Scientist: What surface does this minibinder cover on its target, the DUF1311 domain-containing protein from Legionella?

Colleague: A mostly helical patch, where isoleucine, valine, tyrosine and methionine side chains lie among serines and glutamates. All structures and binding effects here are predictions from modelled interfaces, not measurements.

Scientist: The target sequence is: MVNLHFKRILILGLLTVSFNTNAQTDKNVLMQRCRDLSENIISLVYSQGRSSCVEKLSSASMEVEAAGDWIMADNPLSAKQELEHAMFSLQYAELNSCNRYIQISHAKLEAQKIRNLL

The starting binder, 68 residues long, is: MKTERELIVELASEVVEEVLEKGGTFLEAVRLAKQRLDEARAGGDPELAKLSKRAVVNEVIKIFKESQ

This is the structural model for those sequences.
């Protein structure tokens, strides 16, 4: 019950955080979004039967995690590049009969949103 | 002297065995593998610190799926 309410607040909180721009807070918020996204993507790998889907989703997860590391290292150009690579890997998975394609599409959108805020 | 590949397989196997023994989940195995590498980089084990996080996580995925 608390977890469901907390998750709904997090979605609204992400929109609210976007309106509460603070350069230092935004860096930490964006890094945490990368870590959360990375875990969401890796959780999708387990349901995959095709090796290409496993490979592309695990690559996307690692690229998103690396983007968070680049954000914390104050290197947004490298972070953007990692997020772009992750988006290509997710698009492959989206278009190539990977399981959980709706969640894959949502992950691609989140990677794009994070990249656009860098 | 163990090769990088042997170290990757050894670490991933240890992580999956530990997690499965406790009734843990796939995501817990991935988190534990990442934690072990972060600890090694923080000065724990220089041989483990050299391992690619991606390579270890990919091996965890493989071993965990094979265990099912």
């Amino acid at each position: 019950m608390v977890n469901l309410h907390f998750k709904r607040i997090l979605i609204l909180g992400l929109l609210t955080v976007s309106f509460n721009t603070n350069a230092q807070t935004d860096k930490n918020v964006l890094m945490q979004r990368c870590r959360d996204l990375s875990e969401n993507i890796i959780s999708l790998v387990y349901s995959q039967g095709r090796s290409s889907c496993v490979e592309k989703l695990s690559s996307a997860s690692m690229e998103v995690e690396a983007a968070g590391d680049w954000i914390m290292a104050d290197n947004p150009l490298s972070a953007k590049q990692e997020l772009e690579h992750a988006m290509f890997s997710l698009q492959y998975a989206e278009l190539n009969s990977c399981n959980r394609y709706i969640q894959i599409s949502h992950a691609k959108l989140e990677a794009q949103k994070i990249r656009n805020l860098l | 002297m163990k090769t990088e590949r042997e170290l990757i397989v050894e670490l991933a196997s240890e992580v999956v065995e530990e997690v499965l023994e406790k009734g843990g989940t796939f995501l817990e195995a991935v988190r534990l593998a990442k934690q072990r590498l972060d600890e090694a980089r923080a000065g724990g084990d220089p041989e483990l610190a050299k391992l690619s996080k991606r390579a270890v996580v990919n091996e965890v995925i493989k071993i965990f799926k094979e265990s099912q």

What happens with Lys34Glu, in the binder's second helix?

Colleague: Predicted affinity is far lower. Lys34 lies against the target's Glu65 and forms a salt bridge with it, whereas the candidate has no reliable bound arrangement. Reversing the charge probably turns attraction into repulsion. The starting sequence remains the working design.

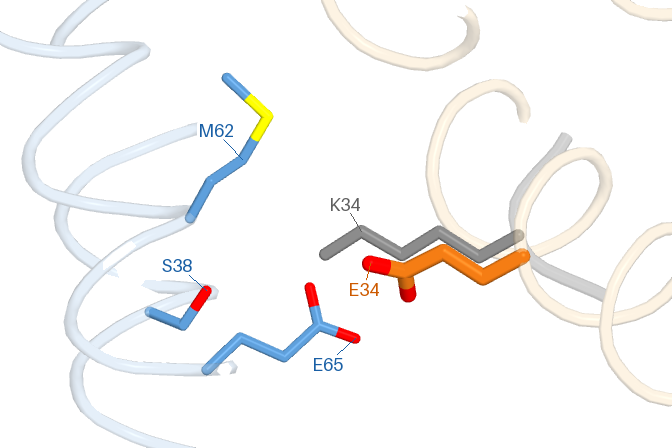
Lys34Glu is shown with the old side chain gray, the new one orange, and target residues Ser38, Met62 and Glu65 blue. Dashes in these pictures mark polar contacts in a single prediction; the text goes by what most predictions agree on, which may be fewer bonds.

Scientist: What about Arg54Thr, in the fourth helix?

Colleague: It is predicted to be neutral. Arg54 hydrogen-bonds to the target's Ser59 and rests against Ser59 and Met62, while the shorter threonine touches Ser58. Elsewhere, binder Leu27 gains contact with target Ile42, and binder Lys34 and Lys53 with target Met62, which may compensate. Arg54 stays.

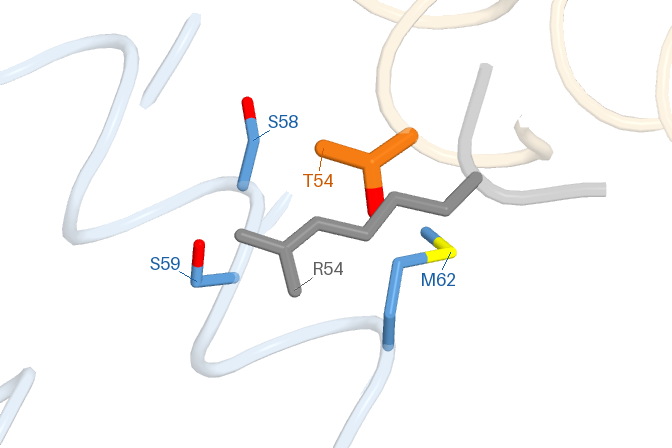
Arg54Thr is shown beside target Ser58, Ser59 and Met62.

Scientist: And Lys53Gly together with Ile61Val?

Colleague: That candidate is inferior by the score and is dropped. In the fourth helix, Lys53 pairs with target Glu65, and Ile61 sits against target Val45. Glycine removes the charge and can loosen a helix, while valine shortens a hydrophobic side chain. Either could matter, and the candidate's placement is too uncertain to tell.

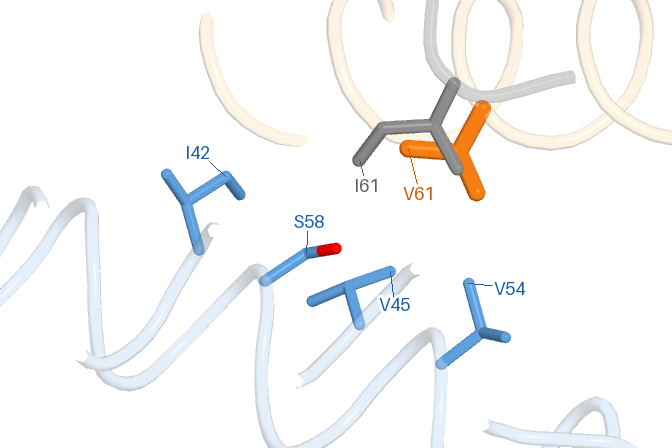
Ile61Val is shown among target Ile42, Val45, Val54 and Ser58.

Scientist: How does Lys65Arg fare, further along that helix?

Colleague: Predicted affinity is about the same, so lysine stays. Lys65 leans on target Tyr46 and hydrogen-bonds to the backbone of Tyr46 and Gln48. Arginine keeps only the Gln48 bond, suggesting that lysine's other contacts add little here.

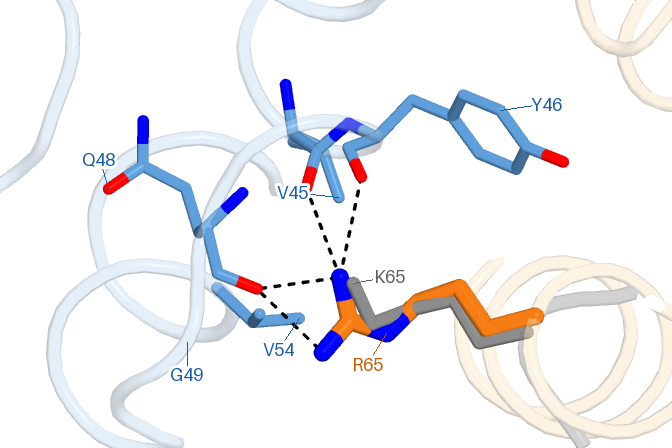
Lys65Arg is shown near target Tyr46, Gln48 and Val54.

Scientist: What does Arg31Tyr do?

Colleague: It is predicted to be deleterious. Arg31, in the second helix, forms a salt bridge with target Glu39. Tyrosine lacks the positive charge, a likely cause, though its own contacts cannot be assigned with confidence. Arg31 is retained.

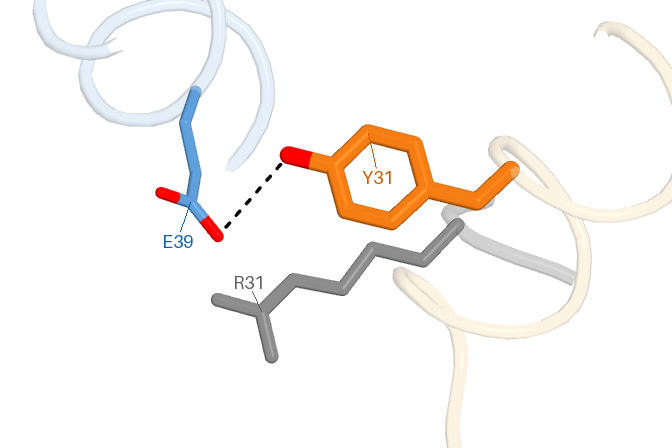
Arg31Tyr is shown with target Glu39.

Scientist: Suppose Lys34His and Lys53Tyr come together.

Colleague: The pair is far inferior by the score. Both lysines form salt bridges with target Glu65, and without them no dependable complex emerges. Histidine is mostly uncharged at neutral pH and tyrosine is uncharged, so Glu65 probably loses both partners. The individual effects cannot be separated, and both lysines stay.

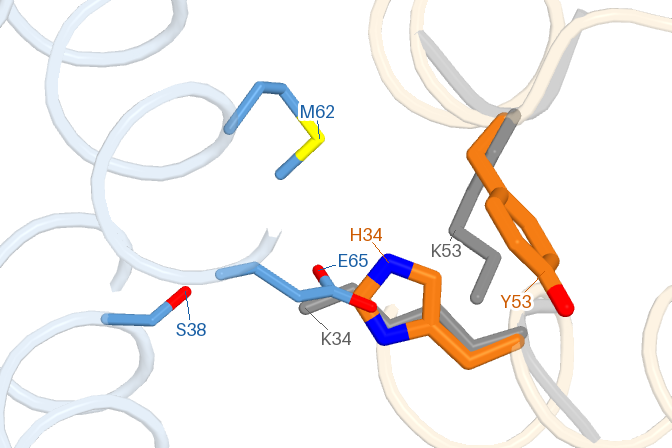
Lys34His and Lys53Tyr are laid onto the earlier design's pose, beside target Ser38, Met62 and Glu65.

Scientist: What about Val57Met, in the fourth helix?

Colleague: Predicted affinity is lower, so valine remains. Val57 only grazes target Ile42 and Met62, while methionine settles against Met62. The contacts do not explain the loss, although a longer side chain may fit awkwardly here.

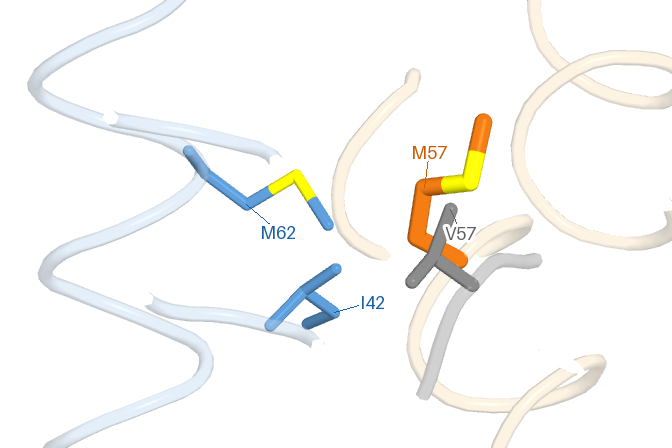
Val57Met is shown with target Ile42 and Met62.

Scientist: And Arg31Phe?

Colleague: It is inferior by the score and is set aside. Phenylalanine cannot reproduce the salt bridge to target Glu39, and the binding geometry becomes uncertain. As with tyrosine, a ring seems a poor substitute for a charge.

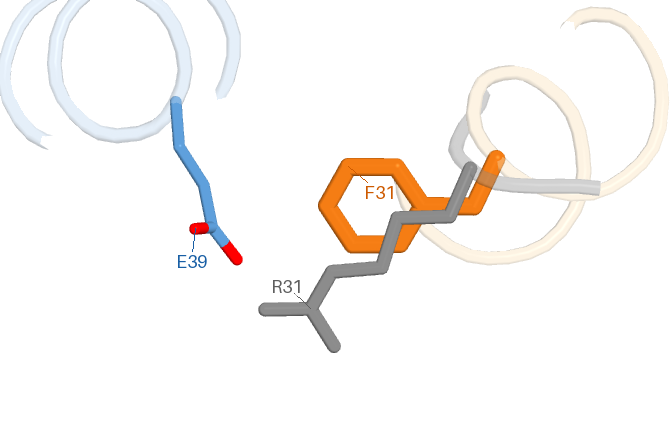
Arg31Phe is shown next to target Glu39.

Scientist: What comes of Phe26Gly, in the second helix?

Colleague: Predicted affinity is far higher. Phe26 lies against target Ile42 and Tyr46, whereas Gly26 hydrogen-bonds to Tyr46 through its own backbone. Binder Leu27 now reaches Ile42 and binder Ile61 reaches Tyr46, although binder Lys65 loses its bond to the Tyr46 backbone. Removing the ring plausibly lets the surfaces fit more closely. Gly26 enters the working design.

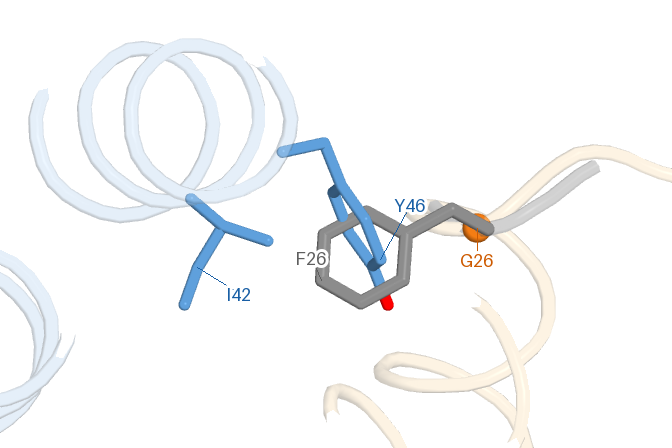
Phe26Gly is shown beside target Ile42 and Tyr46.

Scientist: How about Glu28Asp, in the same helix?

Colleague: This change is predicted to be neutral. Neither residue makes lasting contact with the target, and the charge is unchanged, so the interface probably feels little difference. Glu28 stays.

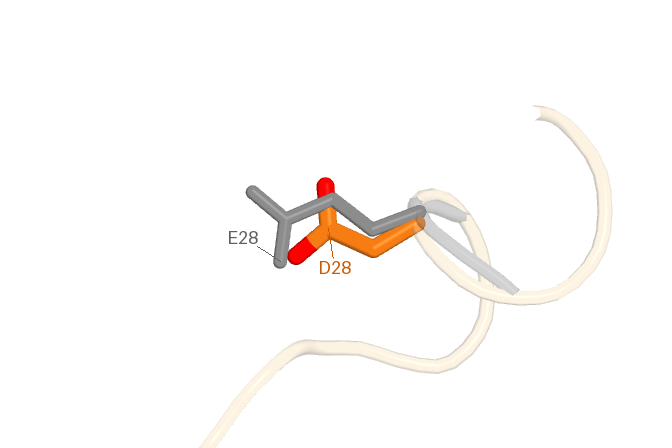
Glu28Asp is shown with no target residue close enough to draw.

Scientist: What does Ile61Trp do?

Colleague: It is predicted to be strongly deleterious. Ile61 now nestles against target Val45 and Tyr46, while the tryptophan candidate cannot be placed reliably. The double ring is probably too bulky for that space, and isoleucine is kept.

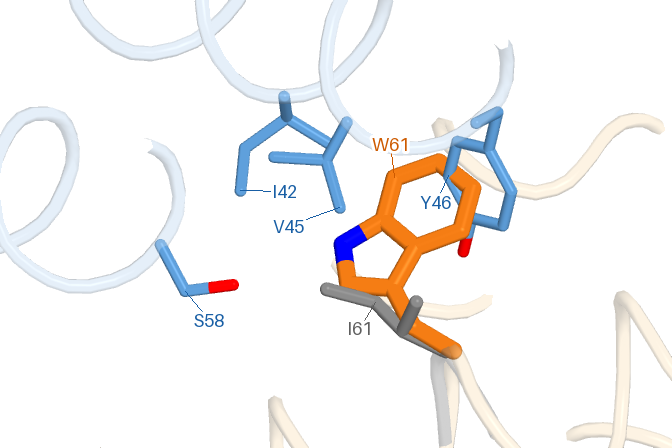
Ile61Trp is laid onto the earlier design's pose, among target Ile42, Val45, Tyr46 and Ser58.

Scientist: And Val57Phe?

Colleague: Predicted affinity is much lower. In the working design Val57 rests on target Met62, but phenylalanine yields no trustworthy arrangement. Taken with the methionine result, this suggests limited room, even for hydrophobic side chains. Val57 remains.

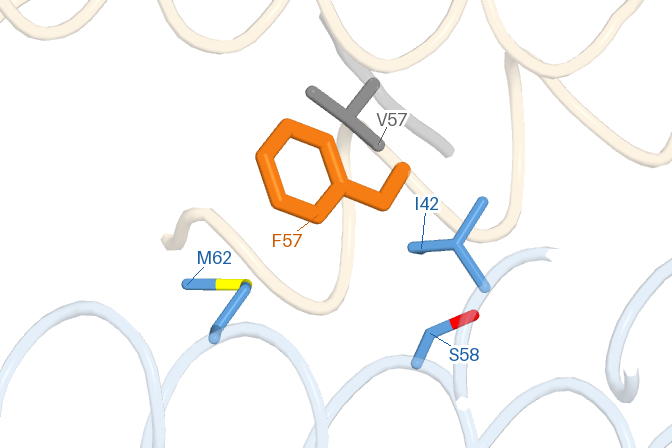
Val57Phe is shown near target Ile42, Ser58 and Met62.

Scientist: What happens with Lys34Arg plus Lys65Gln?

Colleague: By the score, the candidate is far inferior, and neither change is kept. Arg34 preserves the packing and salt bridge with target Glu65 and adds a hydrogen bond to target Ser38. Gln65 still touches target Tyr46 but lacks lysine's bond to the Gln48 backbone. Binder Asn58 also loses its hydrogen bond to target Ser58. The losses may outweigh the gain, but neither change can be blamed alone.

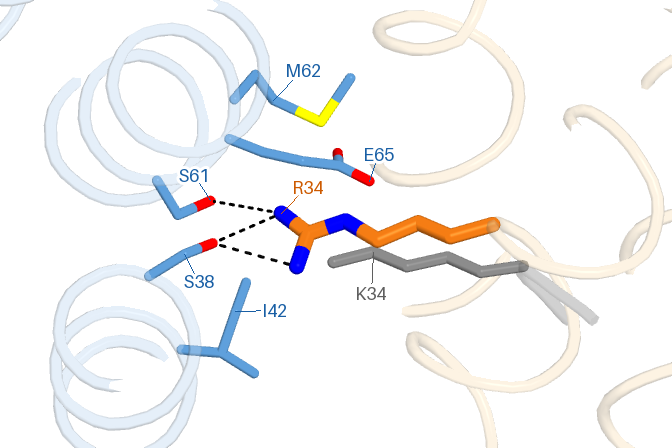
Lys34Arg is shown with target Ser38, Met62 and Glu65.

Scientist: How does Lys65Met fare?

Colleague: It is predicted to be beneficial and joins the working design. Methionine gives up the bond to target Gln48, keeps contact with Tyr46 and adds target Val54. A flexible nonpolar chain seems to suit these neighbors, and it avoids the cost of partly burying a charge. Losing the Gln48 bond is therefore unlikely to explain the previous candidate by itself.

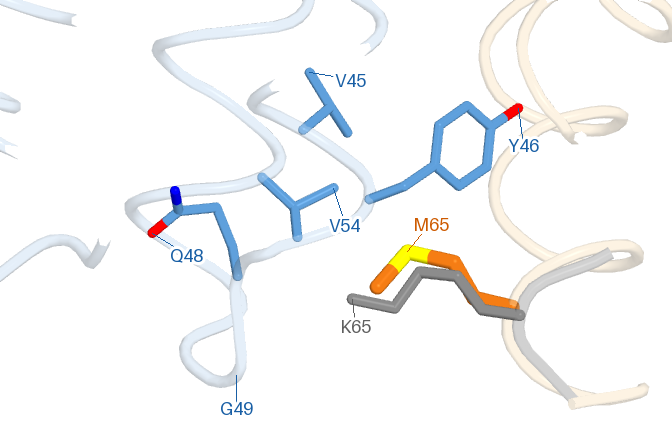
Lys65Met is shown beside target Tyr46, Gln48 and Val54.

Scientist: What about Lys53Phe?

Colleague: Predicted affinity is far lower, so the change is dropped. Phenylalanine cannot replace lysine's salt bridge to target Glu65, and its position in the complex is unresolved. This single change supports the inference that position 53 needs a positive charge.

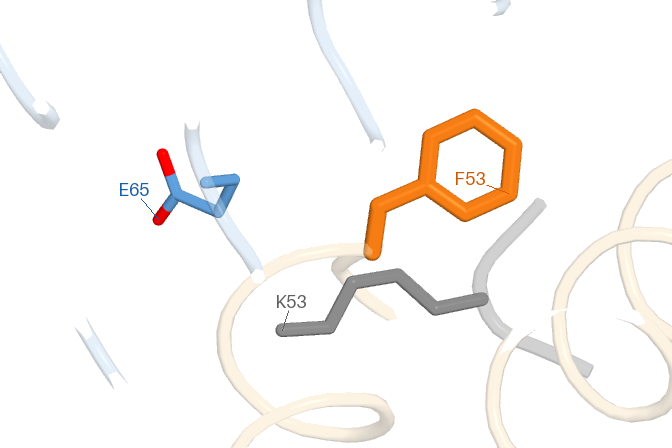
Lys53Phe is shown with target Glu65.

Scientist: And Leu48Ile together with Lys53Arg?

Colleague: The candidate is superior by the score, and both changes are carried forward. Position 48, in the binder's third helix, has no persistent target contact with either side chain. Arg53 keeps the salt bridge to target Glu65 and also lies against target Met62. That makes arginine the likelier contributor, though no candidate isolates it.

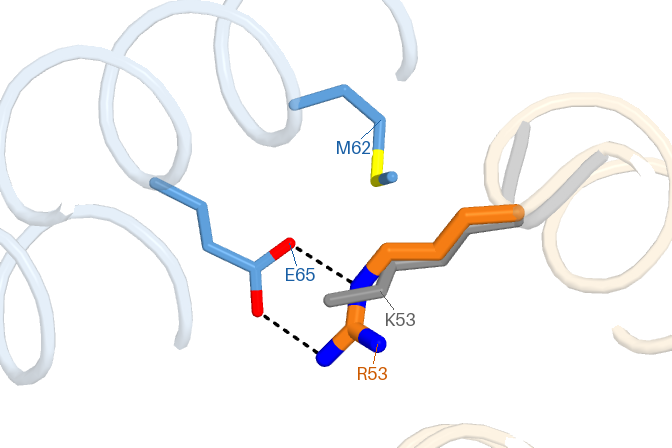
Lys53Arg is shown beside target Met62 and Glu65.

Scientist: Which design is best overall?

Colleague: The one carrying Phe26Gly, Leu48Ile, Lys53Arg and Lys65Met. Its predicted affinity is far higher than the starting design's, and its interface is modelled with confidence.

Its sequence is: MKTERELIVELASEVVEEVLEKGGTGLEAVRLAKQRLDEARAGGDPEIAKLSRRAVVNEVIKIFMESQ

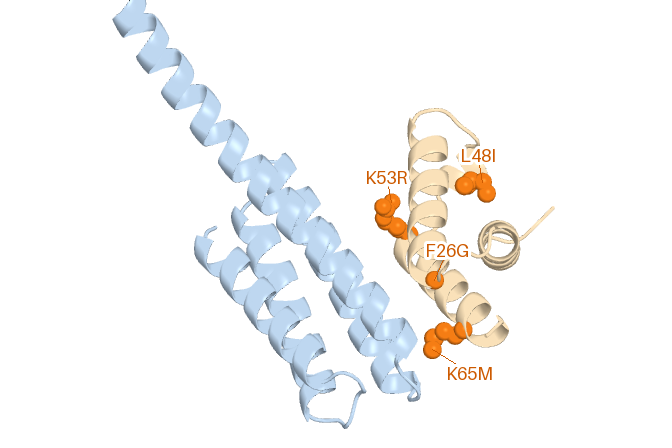
The final complex shows the target in pale blue and the binder in pale orange, with side chains that differ from the start as orange spheres.

Scientist: So what does this target want from a binder?

Colleague: The predictions favor positive charges facing its glutamates: binder Arg31 at target Glu39, and binder Lys34 and Arg53 at target Glu65. They also favor moderately sized nonpolar side chains, with binder Leu27 and Val30 on target Ile42, Val57 on target Met62, Ile61 on target Val45 and Tyr46, and Met65 on target Tyr46 and Val54. At binder position 26, glycine's backbone hydrogen bond appears to suit target Tyr46 much better than a phenylalanine ring.

Binder Phe64 also touches Tyr46, and binder Asn58 bonds to target Ser58, though neither is varied. Binder Arg54 bonds to target Ser59 but can give way to threonine. The predictions argue against removing or reversing the charges at binder positions 31, 34 and 53, and against adding bulk at 57 or 61.